A phenylalanine lies among isoleucines on the strands of this target, a RelE/ParE family type II toxin-antitoxin toxin from the Bacteroidota/Chlorobiota group. The binder is a nanobody. All structures and binding changes here are a computational model's predictions, not observations.

Target: MKHVGVDQYWQRHDRLSPAIRKLVEHNFSVIKEYPNHPLLRLKKIDGIWSMRIGSRHRALAIEDGDTIIWFWIGTYRQYLKFIH

Starting nanobody: QVQLVESGGGLVQAGGSLRLSCAASGRTLIYFDIGWFRQAPGKEREIVGAIRVVLGETYYADSVRGRVTISRDYAQNTVYLQMNSLKPEDTAVYYCAARKFSRTSTSWDESTFDYWGQGTQVTVSS

Predicted starting complex, target first:
């Protein structure tokens, strides 16, 4: 599986604290080796993938063939408003 | 299943501007390409422009390039068509249409779009 982030994802990502950005980097290294790791809580709801980043953040993606397209990252509260 | 409803049509003087809305329900638009099409009386339906919602990539037909802009609002699950410098030849029924997003799509032909709104009339007077 190839992973890419769209411009909107990177703009949001780059505003995160350095600590959260390191967690993002770690989680992507884990998902590439262990995609079902329970701490990632990788879920697919209505075709949207959600990955947990630490206790307070989520990243969202969709599938397109062999590519996972990350389009959003933010806090859990922002995620709840986004999916509403 | 996604339902699409266009709004914002009406009568406008040549040189004016109009913003059309394509509001979606049933599913989030992030999964779709949205195309704007128009059909003038006695003419075939033609593309105006389109957006790959997840990517933000836009396409505009040559006949409207430089005069229209497509944008999106995730919170309202809506895509907009902003039309400026309107001409009498822009008079048509305008439709929004959706198809499932795919990176391998290579054309904007109307036959590739599965979900259609009912259309909104735009009339440009001289």
């Amino acid at each position: 599986m190839k992973h890419v982030g769209v411009d909107q994802y990177w703009q949001r990502h780059d505003r995160l604290s350095p600590a959260i950005r390191k967690l993002v980097e770690h989680n992507f290294s884990v998902i590439k080796e262990y995609p079902n790791h329970p701490l990632l809580r990788l879920k697919k709801i209505d075709g949207i993938w959600s990955m947990r980043i630490g206790s307070r953040h989520r990243a969202l993606a969709i599938e397109d063939g062999d590519t996972i397209i990350w389009f959003w990252i933010g806090t859990y509260r922002q995620y709840l408003k986004f999916i509403h | 299943q996604v339902q699409l409803v266009e709004s914002g049509g009406g009568l406008v003087q040549a040189g004016g501007s109009l913003r059309l809305s394509c509001a979606a329900s049933g599913r989030t638009l992030i999964y779709f390409d949205i195309g704007w099409f128009r059909q003038a009386p006695g003419k075939e339906r033609e593309i105006v422009g389109a957006i790959r919602v997840v990517l933000g990539e836009t396409y505009y037909a040559d006949s409207v390039r430089g005069r229209v802009t497509i944008s999106r609002d995730y919170a309202q699950n809506t895509v907009y068509l902003q039309m400026n410098s309107l001409k009498p030849e822009d008079t048509a029924v305008y439709y929004c249409a959706a198809r499932k997003f795919s990176r391998t799509s290579t054309s904007w032909d109307e036959s590739t779009f599965d979900y259609w709104g009912q259309g909104t009339q735009v009339t440009v007077s001289s």

Numbering is sequential along each chain, not by an antibody scheme. Mutations are always in the nanobody, and each variant is compared with the template, the best design so far.

## Variant 1

The starting nanobody has no reliable pose. What does T28N/Y31I in CDR1 do?

Prediction: The modelled interaction gets stronger, and this becomes the template. N28 forms a backbone hydrogen bond with target D46 and rests on I48, while I31 grazes target D46, G47, I48 and I62. Either mutation could be responsible.

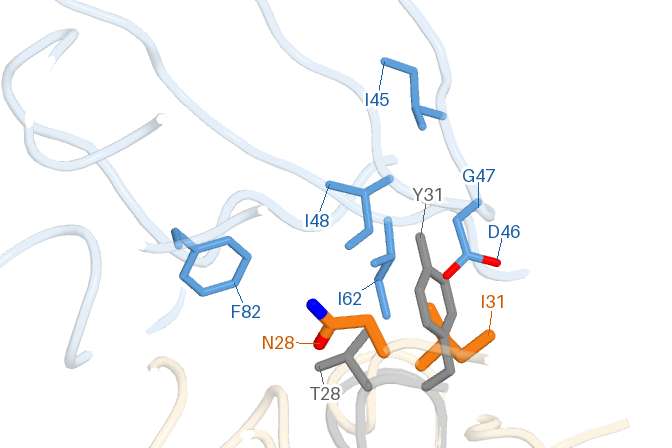
T28N/Y31I near target D46, I48 and I62, with old side chains gray, new ones orange and target residues blue. Each close-up shows one of several predicted models, with close polar atoms joined by dashes; only those that persist from model to model count as bonds in the text.

## Variant 2

How does R27P/I30M/I31T in CDR1 fare?

Prediction: It ranks worse. Proline gives up R27's salt bridge to target D46, and M30 keeps target F71 but loses I48. T31 touches as lightly as I31. Either loss may matter.

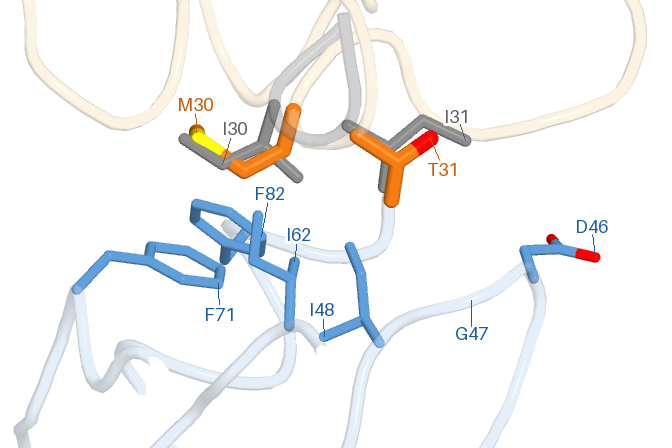
I30M/I31T near target I48, I62 and F71.

## Variant 3

What if N28I/F101Q moves polarity from CDR1 to CDR3?

Prediction: It scores far below the template, with no reliable pose. N28 had bonded to target D46, and F101 had covered target I62, D64 and I69. Glutamine plausibly suits that largely hydrophobic surface poorly, though N28I may contribute.

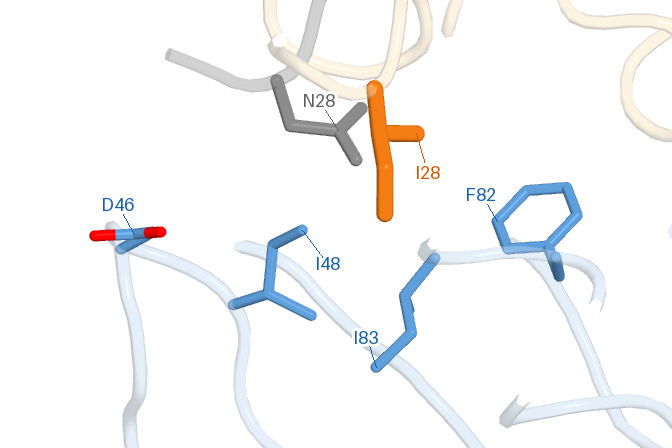
N28I near target D46, I48 and F82.

## Variant 4

What does N28S do alone?

Prediction: The rank is about the same, so the template stays. Serine loses the packing on target I48 but keeps the backbone hydrogen bond to D46, suggesting that this packing is dispensable.

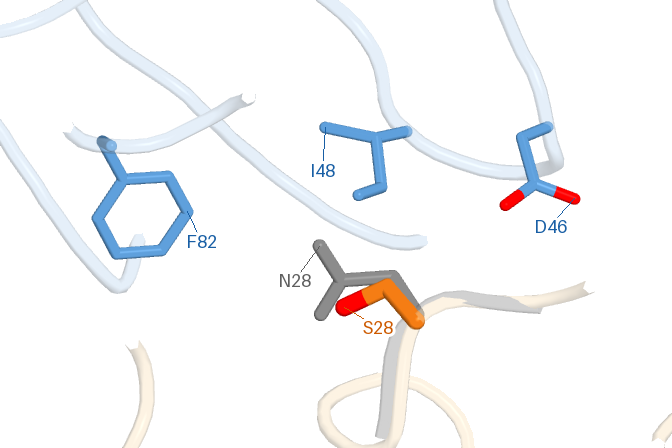
N28S beside target D46, I48 and F82.

## Variant 5

What follows from swapping isomers in CDR1 with L29I/I31L?

Prediction: This is a better predicted binder and the new template. Position 29 makes no steady contact either way. L31 settles against target G47 and I62, which isoleucine only brushed. Leucine branches farther from the backbone and may fit better, although its effect is not isolated.

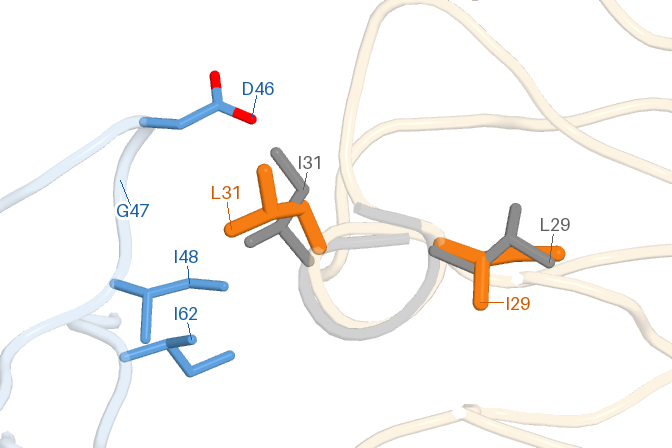
L29I/I31L near target G47 and I62.

## Variant 6

How does N28V/I30H/S102D compare?

Prediction: The modelled interaction gets weaker. V28 and H30 both leave target I48, though H30 keeps F71 and adds F82. In CDR3, D102 brings a like charge near target D64, probably causing repulsion. Nanobody R72 loses its hydrogen bond to target Q8, and nanobody R103 its backbone bond to target D64 and packing on I69.

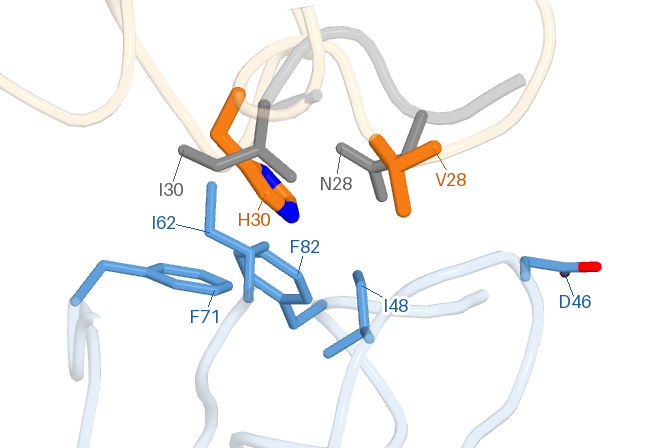
N28V/I30H near target I48, F71 and F82.

## Variant 7

What happens when F101L/R103G shrinks CDR3 side chains?

Prediction: It ranks far worse, with no dependable pose. F101 had packed against target I62, D64 and I69, and R103 against D64 and I69, with a backbone bond to D64. The smaller residues probably cover too little, and glycine may loosen the loop.

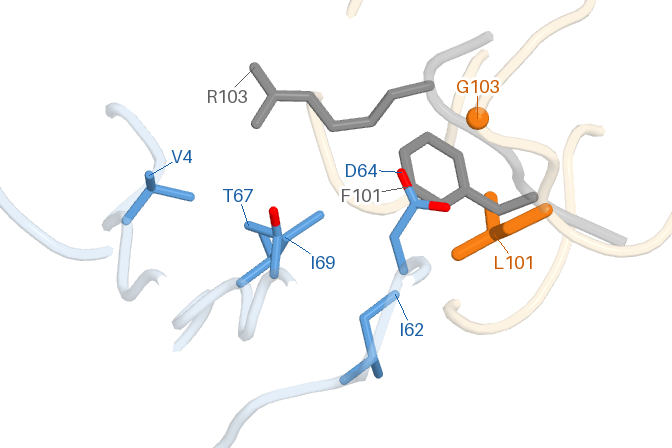
F101L/R103G laid onto the template's pose, near target I62, D64 and I69.

## Variant 8

What about slightly larger residues in CDR2 and CDR3, with V54L/S102T?

Prediction: It is a poorer predicted binder. L54 keeps target I62 and F71, adding V6 and a backbone bond to Q8, while T102 meets target D64. However, nanobody R72 loses target Q8, and F101 leaves target D64. The new contacts apparently fail to compensate.

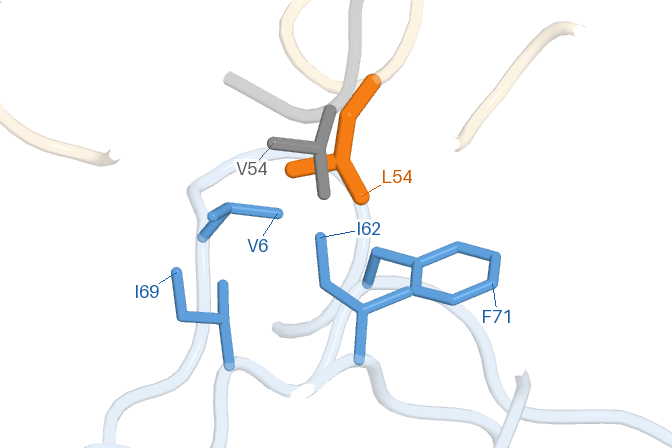
V54L near target V6, I62 and F71.

## Variant 9

Where does the more polar I30T/L31S/S102R land?

Prediction: It scores below the template. T30 retains target F71 but not I48, S31 only skims target I62, and R102 forms no salt bridge with target D64. Nanobody N28 regains its backbone bond to target D46, but lost hydrophobic packing probably outweighs it.

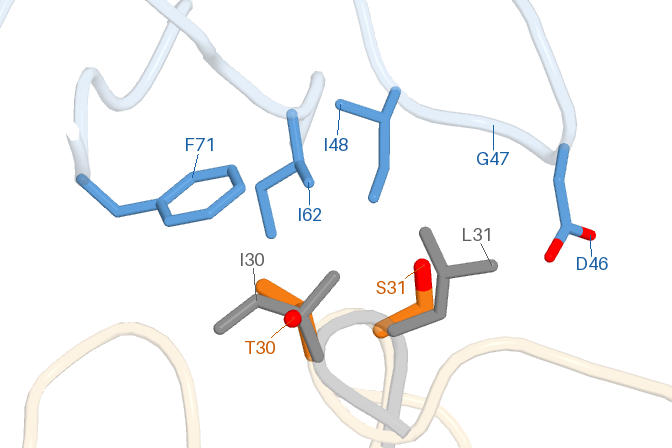
I30T/L31S near target I48, I62 and F71.

## Variant 10

What does an added charge in CDR2, G56D, do?

Prediction: It is predicted to improve binding and is carried forward. Neither glycine nor aspartate steadily touches the target, but nanobody V54 gains a backbone bond to target Q8. The effect may be indirect, through loop shape.

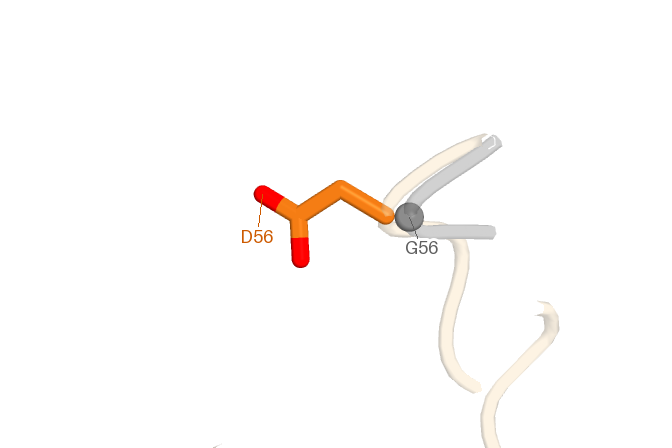
G56D, with no target residue close enough to be drawn.

## Variant 11

How does I30V/T104R/S107T fare?

Prediction: It ranks better and becomes the template. V30 preserves the packing on target I48 and F71, while CDR3 positions 104 and 107 remain without steady contacts. Nanobody framework residue Y74 now meets target F71, and V54 loses its bond to target Q8. Valine may let the framework approach, but no mutation can be singled out.

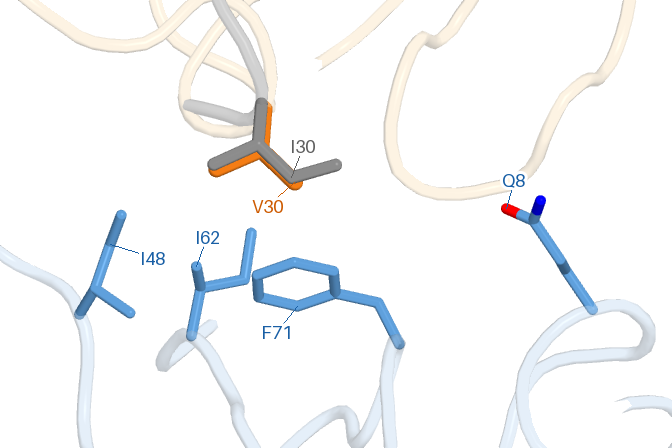
I30V near target I48 and F71.

## Variant 12

What comes of the conservative pair L31I/V54I?

Prediction: The modelled interaction gets far weaker. I31 only grazes the target where L31 packed on G47 and I62, and nanobody Y74 leaves target F71. I54 adds target I69, and nanobody R27 gains a salt bridge to target D46, without rescuing the variant. Side-chain shape seems to matter here.

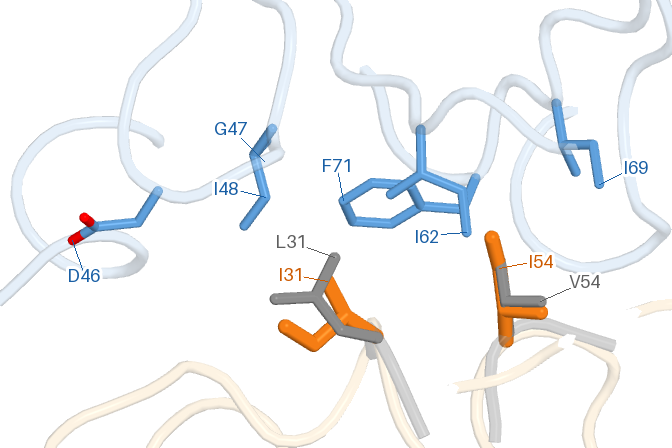
L31I/V54I near target G47, I62, I69 and F71.

## Variant 13

What if R27Y/N28H puts rings into CDR1?

Prediction: It scores about level with the template, which stays. Y27 brushes target D46 as arginine did, and H28 lies against target I48 and F82 as asparagine did. Both positions appear fairly tolerant.

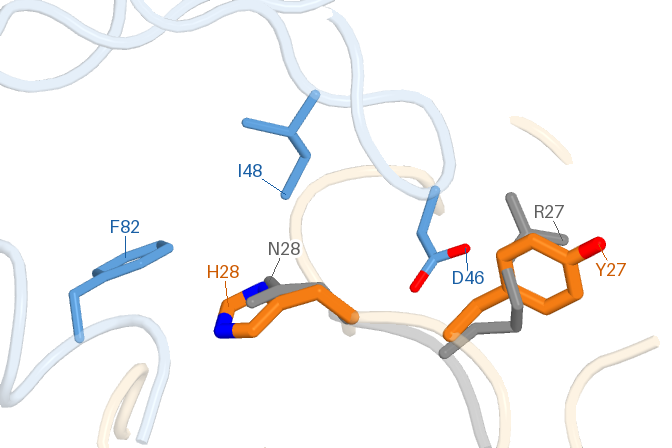
R27Y/N28H near target D46, I48 and F82.

## Variant 14

What does L31D do alone?

Prediction: It is predicted to impair binding greatly. Leucine's packing on target G47 and I62 gives way to faint contact with I62 and E63. A carboxylate is probably ill suited to this nonpolar spot with acidic neighbors.

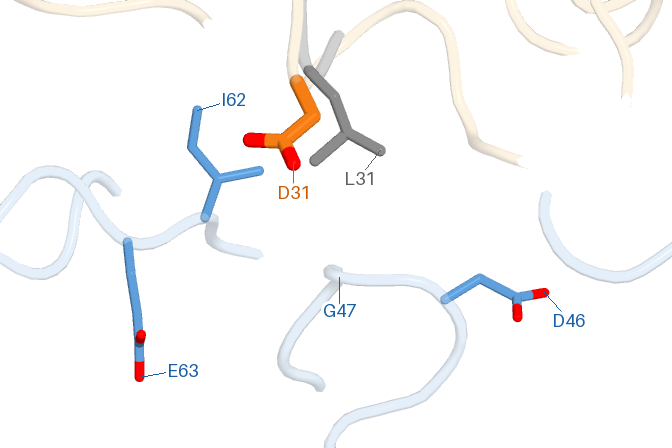
L31D near target G47, I62 and E63.

## Variant 15

How does L31S/F101N compare?

Prediction: It ranks far worse, and no reliable pose remains. Small polar residues replace L31, which covered target G47 and I62, and F101, which covered target D64 and I69. An earlier L31S variant kept a pose, hinting that F101N adds to the damage.

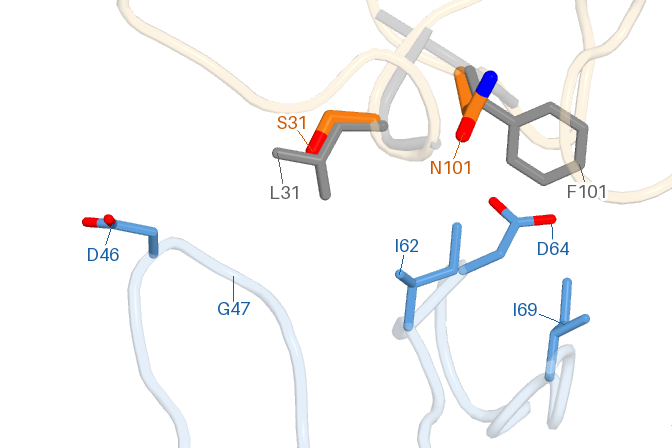
L31S/F101N laid onto the template's pose, near target G47, I62, D64 and I69.

## Variant 16

What happens when N28S/D33A trims CDR1?

Prediction: The modelled interaction is essentially unchanged, and the template is kept. S28 loses target F82 and only brushes I48, while nanobody F101 picks up target I62. Position 33 has no steady contact either way. Packing at position 28 again looks optional.

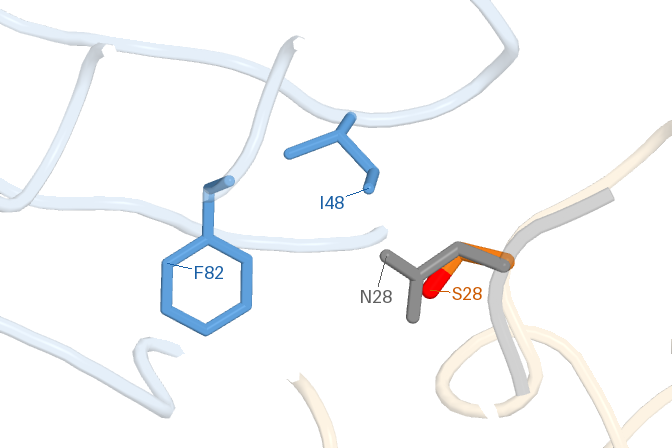
N28S near target I48 and F82.

## Variant 17

What follows from the aromatic pair L31F/R103Y?

Prediction: It is a far poorer predicted binder. F31 keeps target G47 and I62 and adds I48. Y103 retains the backbone bond to target D64 and meets I69, but loses arginine's salt bridge to D64 and hydrogen bond to T67. Those losses are a plausible cause, though F31 may also be too bulky.

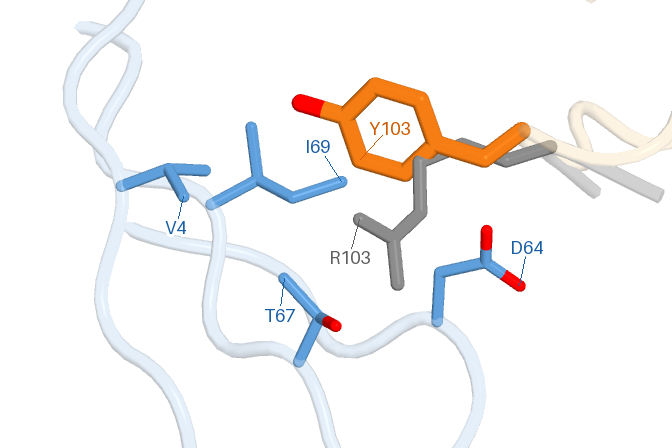
R103Y near target D64, T67 and I69.

## What the target wants

The best design is variant 11, carrying T28N/L29I/I30V/Y31L/G56D/T104R/S107T. It ranks far better than the start and has a confident predicted interface.

Final nanobody: QVQLVESGGGLVQAGGSLRLSCAASGRNIVLFDIGWFRQAPGKEREIVGAIRVVLDETYYADSVRGRVTISRDYAQNTVYLQMNSLKPEDTAVYYCAARKFSRRSTTWDESTFDYWGQGTQVTVSS

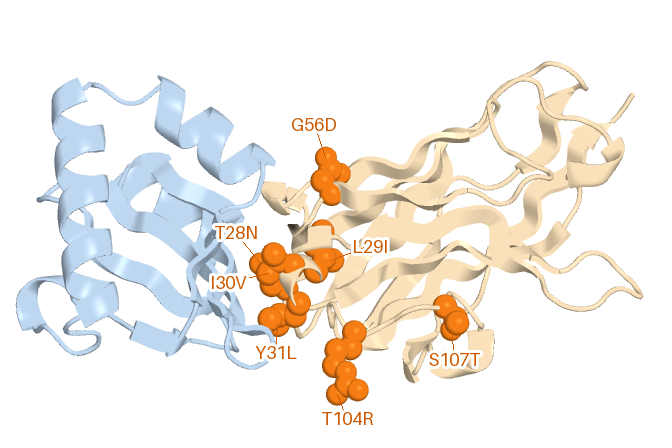
The final complex, with the target pale blue, the nanobody pale orange and side chains that differ from the start as orange spheres.

The predictions favor fitted aliphatic side chains over the target's hydrophobic strands: nanobody V30 on target I48 and F71, L31 on target G47 and I62, and V54 on target I62 and F71. Nanobody L55 rests on target V6, Y74 on target F71 and F82, and R72 hydrogen-bonds to target Q8, though none of these is mutated here.

In CDR3, they favor aromatic F101 against target D64 and I69, and positively charged R103 bonding to target D64 and T67. Every variant replacing either ranks far worse, always alongside another mutation. Nanobody position 28 accepts asparagine, serine or histidine, and aspartate is favored at 56 without steady contact.

The clearest thing to avoid is aspartate at nanobody position 31. Combined mutations also caution against other replacements for L31, polar residues at 30, larger ones at 54, isoleucine or valine at 28, and negative charge near target D64. Extra contacts alone do not ensure better predicted binding.